Researcher: The target is an Activator of Hsp90 ATPase 1 family protein. The site spans several strands, their neighbouring loops and a helix at the end of the chain.

Target sequence: MYSTLRYTLESNGTTYENDNINASLLVELISNLELQEFVVLQPSELVEGSMYMQAAALEEPGQMVAEIRLQEGEDGFRHYSCRTTDTTGIIQWFLDYWGKQQLPQLESWQDITHEFD

Starting antibody Fv: VH: QVQLVQSGAEVKKPGASVKVSCKASGYTFTIDYINWVRQAPGQGLEWMGWINPANGKTNYAQKVQGRVTMTADTSTSTAYMDLRSLRSDDTAVYYCARQVIIGLLRLIPVWGQGTTVTVSS VL: DIVMTQTPLSLSVTPGQPASISCKSSQSIVESDGYTYLYWYLQKPGQPPQLLIYKVSLRYSGVPDRFSGSGSGTDFTLKISRVEAEDVGIYYCMQLKDKRLTFGQGTKVEIK

In silico complex, binder last:
């Protein structure tokens, strides 16, 4: 039962607490990401093993990145990254993560865990 | 809303140690690195190292290797920098700074307010 | 560690005139991904550094378009097209390569 599950959302230094997060906000923030802008969405407890999901606009036109971190063991993690021009796809990943506690399919995502060693 | 708030000023004698704290708020402490940077009076910025709060791994600048220990307490979202065997040339303002890492976006935009450490006999 | 060398170390500028600051690295700072993580910071008196430019030439949010960065390999430049009173302070370049950071010595910019 997820009645105690809460999210926080960071967007460019602004923090939205659980009660201020909704689908319209997620759609608006992700649709309007500009270069150097990002969003980080974190649940209060693991969602299917995930600690958070984040996205940013990249400098290549229309290029964005979405990333997800999964807990691995007691003190470790794996970090996955997907670059895409499909903003609607990223929005759907965030809506599923927030509203349904569902992860994206990660098979095509790049494991970039080594970037954090 | 994203903030790093540091502990207050310290006055120390040579040979002592100092431990500066950096409390993060408004974001998930474990997702990004915390860097430590110091600045002696009238001098430039000097990187001291970073810690990854997610796994406790550290990377220290060569000049302070062996005298510094960086730690993180995830239960309080607080990073610590412990500098030992203090000398007068360790007198500086010590900053913590959040390193955001998302894809190719590697930013250090948010800095703590600084902690003045004075080492004098 | 990679040494970052700034020139000049001090600059006195008439308001409305351009300023240019050079930053040279002791070796190439191009990362294995092909990108260059070179930053410019402004530190105003009594304040922590504030980010101006990242990835050589990209302006951080809220930074006026009179600031521009350029360069490649080992040679980098920050330009201010028209210096204003609020631009007074010390400018630092910073590199990030192999997960390690180093700063230039700083360039103090003053109004004359």
């Amino acid at each position: 039962m997820y009645s105690t599950l809460r999210y926080t959302l960071e967007s460019n230094g602004t923090t939205y607490e659980n009660d201020n997060i909704n689908a319209s906000l997620l759609v608006e923030l992700i649709s309007n990401l500009e270069l150097q802008e990002f969003v980080v969405l974190q649940p209060s407890e693991l969602v299917e093993g995930s600690m958070y999901m984040q996205a940013a606009a990249l400098e290549e036109p229309g290029q964005m990145v979405a990333e997800i971190r999964l807990q691995e063991g007691e003190d470790g993690f794996r970090h996955y990254s997907c670059r895409t021009t499909d903003t609607t796809g990223i929005i759907q990943w965030f809506l599923d993560y927030w509203g349904k506690q569902q992860l994206p399919q990660l098979e095509s995502w790049q494991d970039i865990t080594h970037e954090f060693d | 809303q994203v903030q790093l708030v540091q502990s207050g000023a310290e006055v120390k004698k040579p040979g002592a140690s100092v431990k500066v704290s950096c409390k993060a708020s408004g974001y998930t402490f474990t997702i990004d690195y915390i860097n430590w940077v110091r600045q002696a009076p009238g001098q430039g910025l000097e990187w001291m190292g970073w810690i990854n709060p997610a796994n406790g791994k550290t990377n220290y600048a060569q000049k302070v290797q062996g005298r510094v220990t960086m730690t993180a307490d995830t239960s309080t979202s607080t990073a610590y920098m412990d500098l030992r065997s203090l000398r007068s040339d360790d007198t500086a303002v010590y900053y913590c700074a959040r390193q955001v890492i998302i894809g190719l976006l590697r930013l250090i935009p948010v800095w703590g307010q600084g902690t003045t450490v004075t080492v004098s006999s | 560690d990679i040494v970052m060398t700034q020139t000049p170390l001090s600059l006195s500028v008439t308001p409305g005139q351009p300023a240019s600051i050079s930053c040279k690295s002791s070796q190439s700072i191009v990362e294995s991904d092909g990108y260059t993580y070179l930053y410019w910071y402004l530190q105003k008196p009594g304040q922590p550094p504030q980010l101006l430019i990242y990835k050589v030439s990209l302006r951080y949010s809220g930074v006026p378009d009179r600031f521009s960065g350029s360069g490649s390999g080992t040679d980098f430049t920050l330009k201010i097209s028209r210096v204003e009173a609020e631009d007074v302070g010390i400018y630092y370049c910073m590199q990030l390569k192999d997960k390690r950071l180093t700063f230039g010595q700083g360039t103090k910019v003053e109004i004359k």

Modeller: Binder residues carry H: or L: for the heavy or light chain, and unprefixed residues are the target's. Numbering is sequential along each chain. The structures and every change in binding are computed, with no measurement to confirm them.

Researcher: L:Ser61 in CDR-L2 grazes Gln36. Rate L:S61T as positive, negative or null for affinity.

Modeller: Null, by prediction. Threonine hydrogen bonds to Gln36, but that may merely replace a bond to water. The starting design remains the running best.

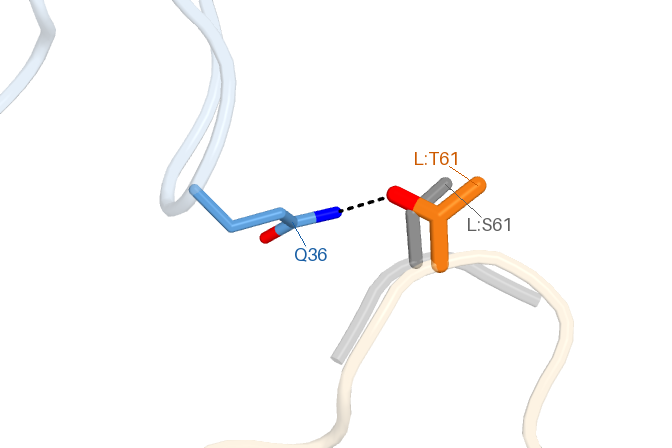
L:S61T beside Gln36, with the old side chain gray, the new one orange and the target blue. Dashes in these pictures mark polar contacts in a single prediction; the text follows the consensus of the predictions, so the two can differ.

Researcher: H:Gly26 in CDR-H1 hydrogen bonds to Thr15 through its backbone. Say we introduce H:G26N. Gain, loss or no real change?

Modeller: No real change is expected, so it is not kept. Asparagine makes the same bond, which needs no side chain.

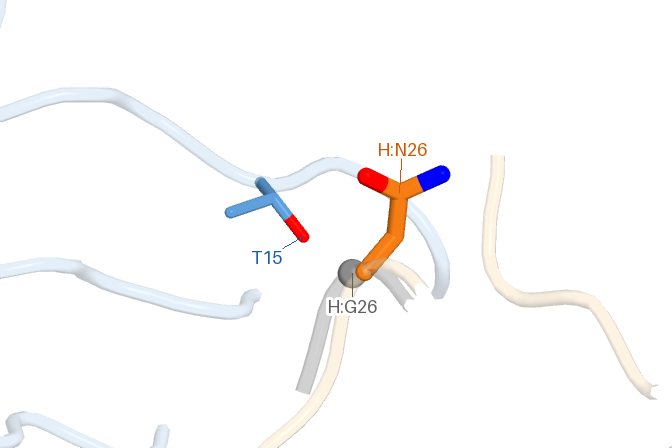
H:G26N beside target Thr15.

Researcher: Does H:G26H, at that same glycine by Thr15, push affinity up or down?

Modeller: Neither direction, the predictions suggest. The backbone bond persists and the ring finds no partner, so glycine stays.

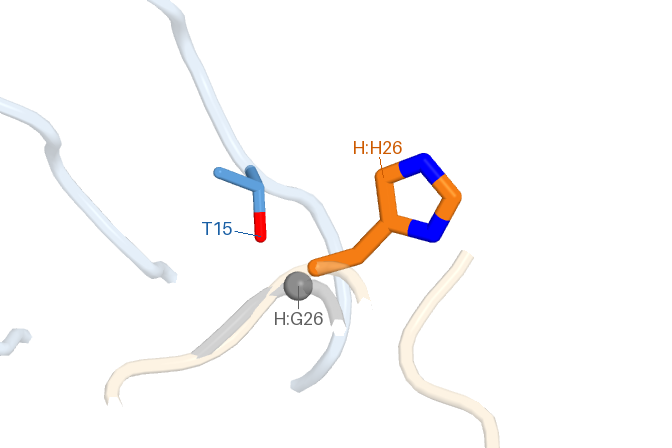
H:G26H beside target Thr15.

Researcher: The backbone of H:Thr30 in CDR-H1 hydrogen bonds to Arg69. Does H:T30L leave binding intact?

Modeller: Yes, predicted binding is essentially untouched. Leucine rests against Met51, while the Arg69 bond disappears, as does one from H:Tyr33 to the Phe116 backbone. The changes may offset each other, and threonine stays.

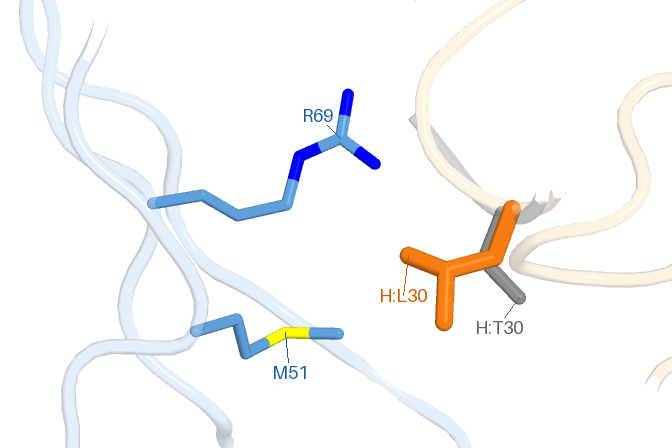
H:T30L with target Met51 and Arg69.

Researcher: H:Leu105 in CDR-H3 lies against Gln36 and Phe38. Report the expected outcome of H:L105Y relative to the running best.

Modeller: Likely comparable, so leucine stays. Tyrosine contacts Leu35, Gln36 and Ala56 and hydrogen bonds to the backbones of Gln36 and Ala57, while other binder residues gain contacts with Gln36 and Ala55. Giving up Phe38 and stripping water from a hydroxyl may cancel those additions.

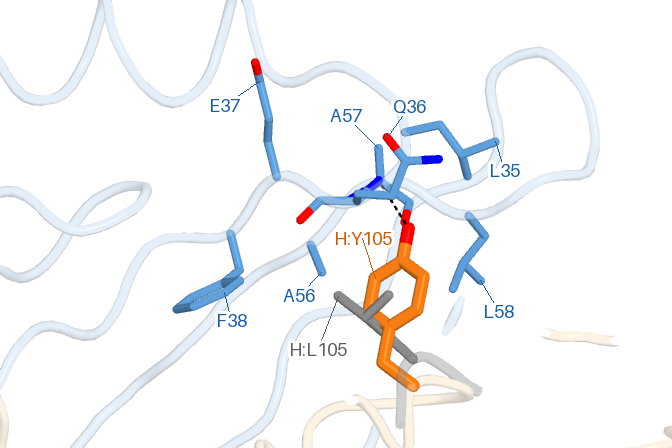
H:L105Y among target Leu35, Gln36, Phe38, Ala56 and Ala57.

Researcher: L:Lys99 in CDR-L3 hydrogen bonds to the His114 and Asp117 backbones and leans on Glu115 and Asp117. Is L:K99Y positive, negative or null?

Modeller: Negative for predicted affinity, so the mutant is dropped. Tyrosine retains only the Glu115 contact, and H:Tyr33 loses its bond to that residue's backbone. Lysine's flexible, positively charged tip probably suits the carbonyls of this acidic stretch better than a neutral ring does.

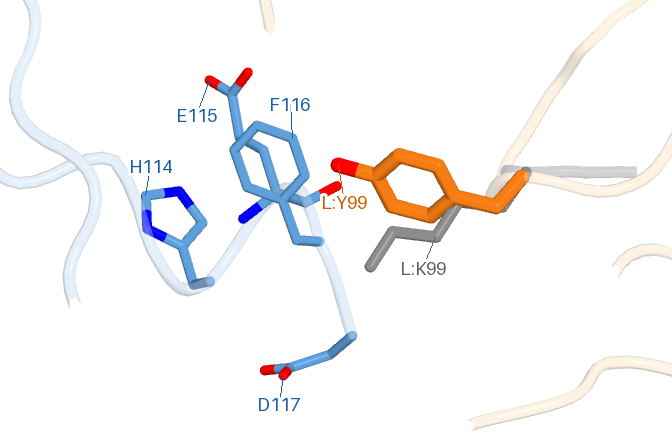
L:K99Y with target His114, Glu115, Phe116 and Asp117.

Researcher: L:Leu58 in CDR-L2 touches Leu35. Suppose we make L:L58N. Gain, loss or no real change?

Modeller: No real change in modelled binding. Asparagine still touches Leu35 and hydrogen bonds to Glu59. H:Asn55 replaces H:Tyr33 in bonding to the Phe116 backbone, and L:Lys99 stops packing against Glu115. It looks like an even trade, and leucine stays.

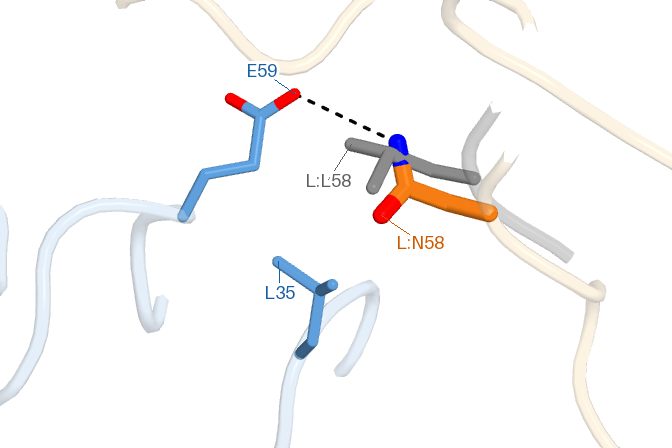
L:L58N with target Leu35 and Glu59.

Researcher: H:Tyr33 in CDR-H1 sits against Phe116 and hydrogen bonds to the Glu115 and Phe116 backbones. Does H:Y33F move affinity up or down?

Modeller: Up, in the prediction, and this mutant becomes the running best. The ring keeps its Phe116 contact without the hydroxyl's bonds. H:Asn55 now bonds to the Phe116 backbone, and H:Leu107 meets Gln36. The hydroxyl may cost more to bury than its bonds repay.

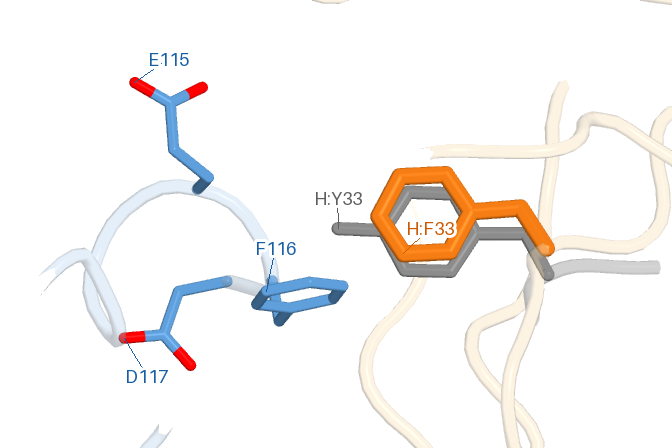
H:Y33F with target Glu115, Phe116 and Asp117.

Researcher: H:Ala54 in CDR-H2 contacts Phe77. Does binding survive H:A54M?

Modeller: Yes, it is computed to be essentially unchanged. Methionine reaches Met51 as well as Phe77, and contacts form elsewhere with Arg69 and Asp117, but H:Asn55 loses its Phe116 bond. There seems to be room for bulk without a reward for it, so alanine stays.

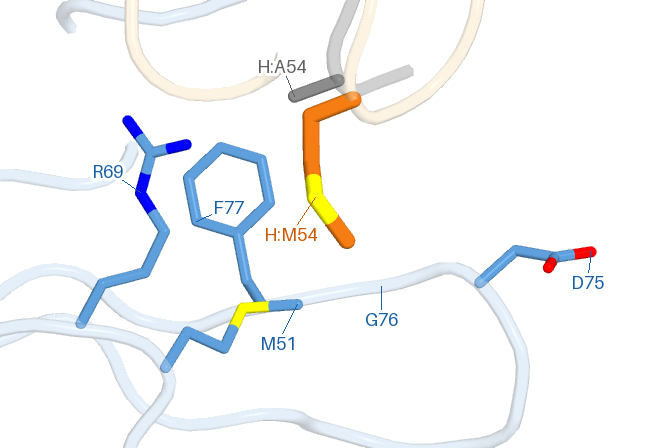
H:A54M near target Met51, Arg69 and Phe77.

Researcher: L:Arg59 in CDR-L2 only brushes Gln36. What is the expected outcome of L:R59Q against the running best?

Modeller: Likely comparable, and it is not carried forward. Glutamine is just as marginal a neighbour to Gln36, so the charge here probably matters little.

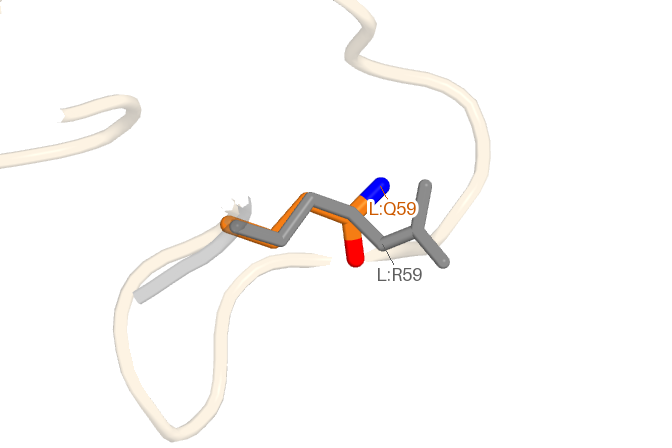
L:R59Q, with no target residue near enough to draw.

Researcher: Back at H:Gly26, with its backbone bond to Thr15, how do you rate H:G26Q?

Modeller: Null for predicted affinity, so glycine stays. Like asparagine and histidine, glutamine preserves the bond and adds no contact of its own.

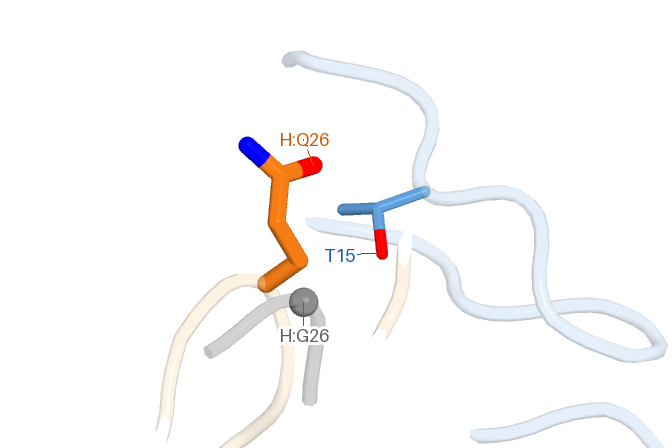
H:G26Q beside target Thr15.

Researcher: In the running best, H:Leu104 in CDR-H3 skims the target's Leu58 and Arg83. Say we introduce H:L104N. Gain, loss or no real change?

Modeller: A predicted gain, so it joins H:Y33F in the running best. Asparagine makes only glancing contact with Leu58, Glu59, Glu60 and Arg83, while L:Tyr35 gains a hydrogen bond to Arg83. A polar amide plausibly suits these largely charged surroundings better than a poorly buried leucine.

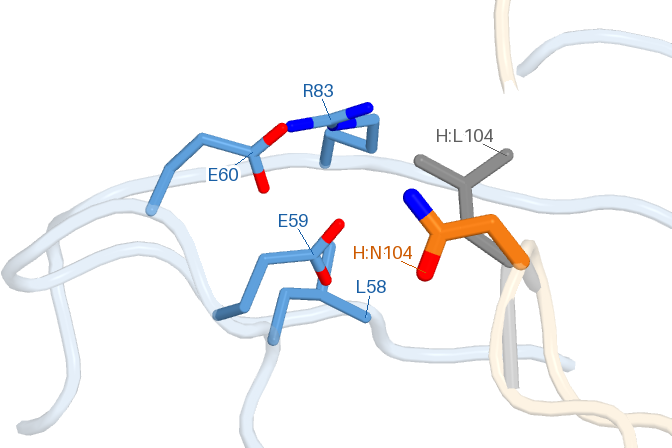
H:L104N with target Leu58, Glu59, Glu60 and Arg83.

Researcher: H:Phe29 in CDR-H1 has no lasting contact with the target. Does H:F29L push affinity up or down?

Modeller: Up, as modelled, and the substitution is added to the running best. Leucine makes no lasting contact either. However, H:Val2 recovers its starting contact with Glu10 and backbone bond to Gly13, and H:Ile102 settles against Glu67. The smaller side chain may let nearby segments seat better, an indirect effect that the contacts cannot establish.

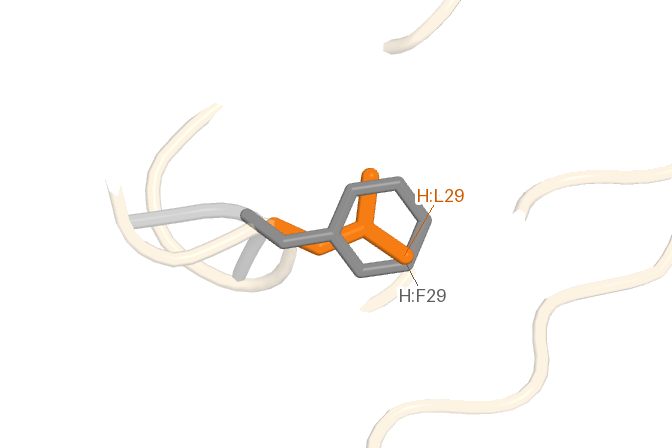
H:F29L, with no target residue near enough to draw.

Researcher: L:Tyr35 in CDR-L1 lies against Glu60 and hydrogen bonds to it and to Arg83. Does L:Y35D leave binding intact?

Modeller: Yes, predicted binding is about the same, and tyrosine stays. Aspartate loses those contacts and puts a negative charge near Glu59, so the contacts do not explain the tolerance. It also cautions against crediting the Arg83 bond for the effect of H:L104N.

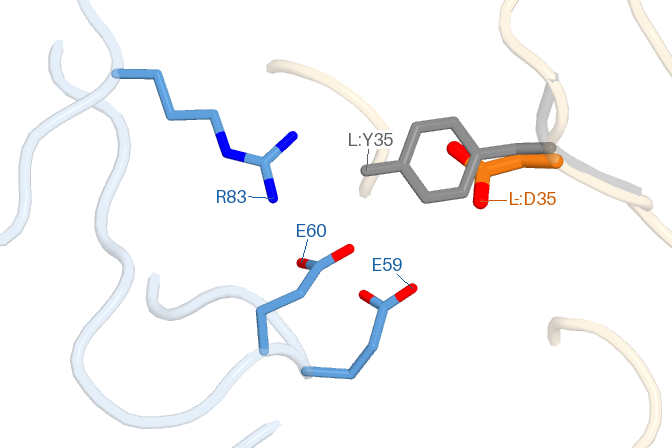
L:Y35D with target Glu59, Glu60 and Arg83.

Researcher: Which design is best overall?

Modeller: The one carrying H:F29L/Y33F/L104N. It is predicted to bind far better than the start, and its interface is modelled with confidence.

Final sequence: VH: QVQLVQSGAEVKKPGASVKVSCKASGYTLTIDFINWVRQAPGQGLEWMGWINPANGKTNYAQKVQGRVTMTADTSTSTAYMDLRSLRSDDTAVYYCARQVIIGNLRLIPVWGQGTTVTVSS VL: DIVMTQTPLSLSVTPGQPASISCKSSQSIVESDGYTYLYWYLQKPGQPPQLLIYKVSLRYSGVPDRFSGSGSGTDFTLKISRVEAEDVGIYYCMQLKDKRLTFGQGTKVEIK

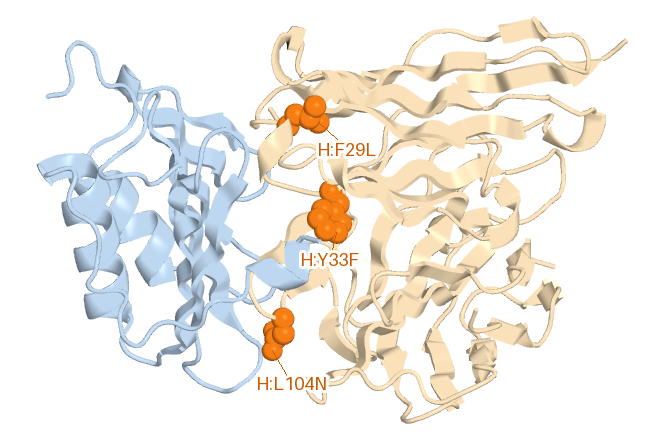
The final complex, with the target pale blue, the binder pale orange and the side chains of H:F29L/Y33F/L104N as orange spheres.

Researcher: What does this target want from a binder?

Modeller: The predictions favor a design with nonpolar packing bordered by complementary charges. H:Val100, H:Ile102 and H:Leu105 cover Phe38, while H:Phe33 and H:Ile101 meet Phe116. Salt bridges join H:Arg98 to Glu10, H:Arg106 to Glu115, H:Lys57 to Asp117 and L:Lys55 to Glu59. Most of these positions are never varied, so their importance is inferred from the structure.

Among the substitutions, the predictions favor a ring without a hydroxyl at H:33, a small polar amide at H:104 and leucine over phenylalanine at H:29. They also favor keeping lysine at L:99, where tyrosine is the replacement to avoid. They offer no reward for larger side chains at H:26, H:30, H:54 or H:105, or for extra hydrogen bonds from CDR-L2, so a new contact alone is poor grounds for keeping a substitution.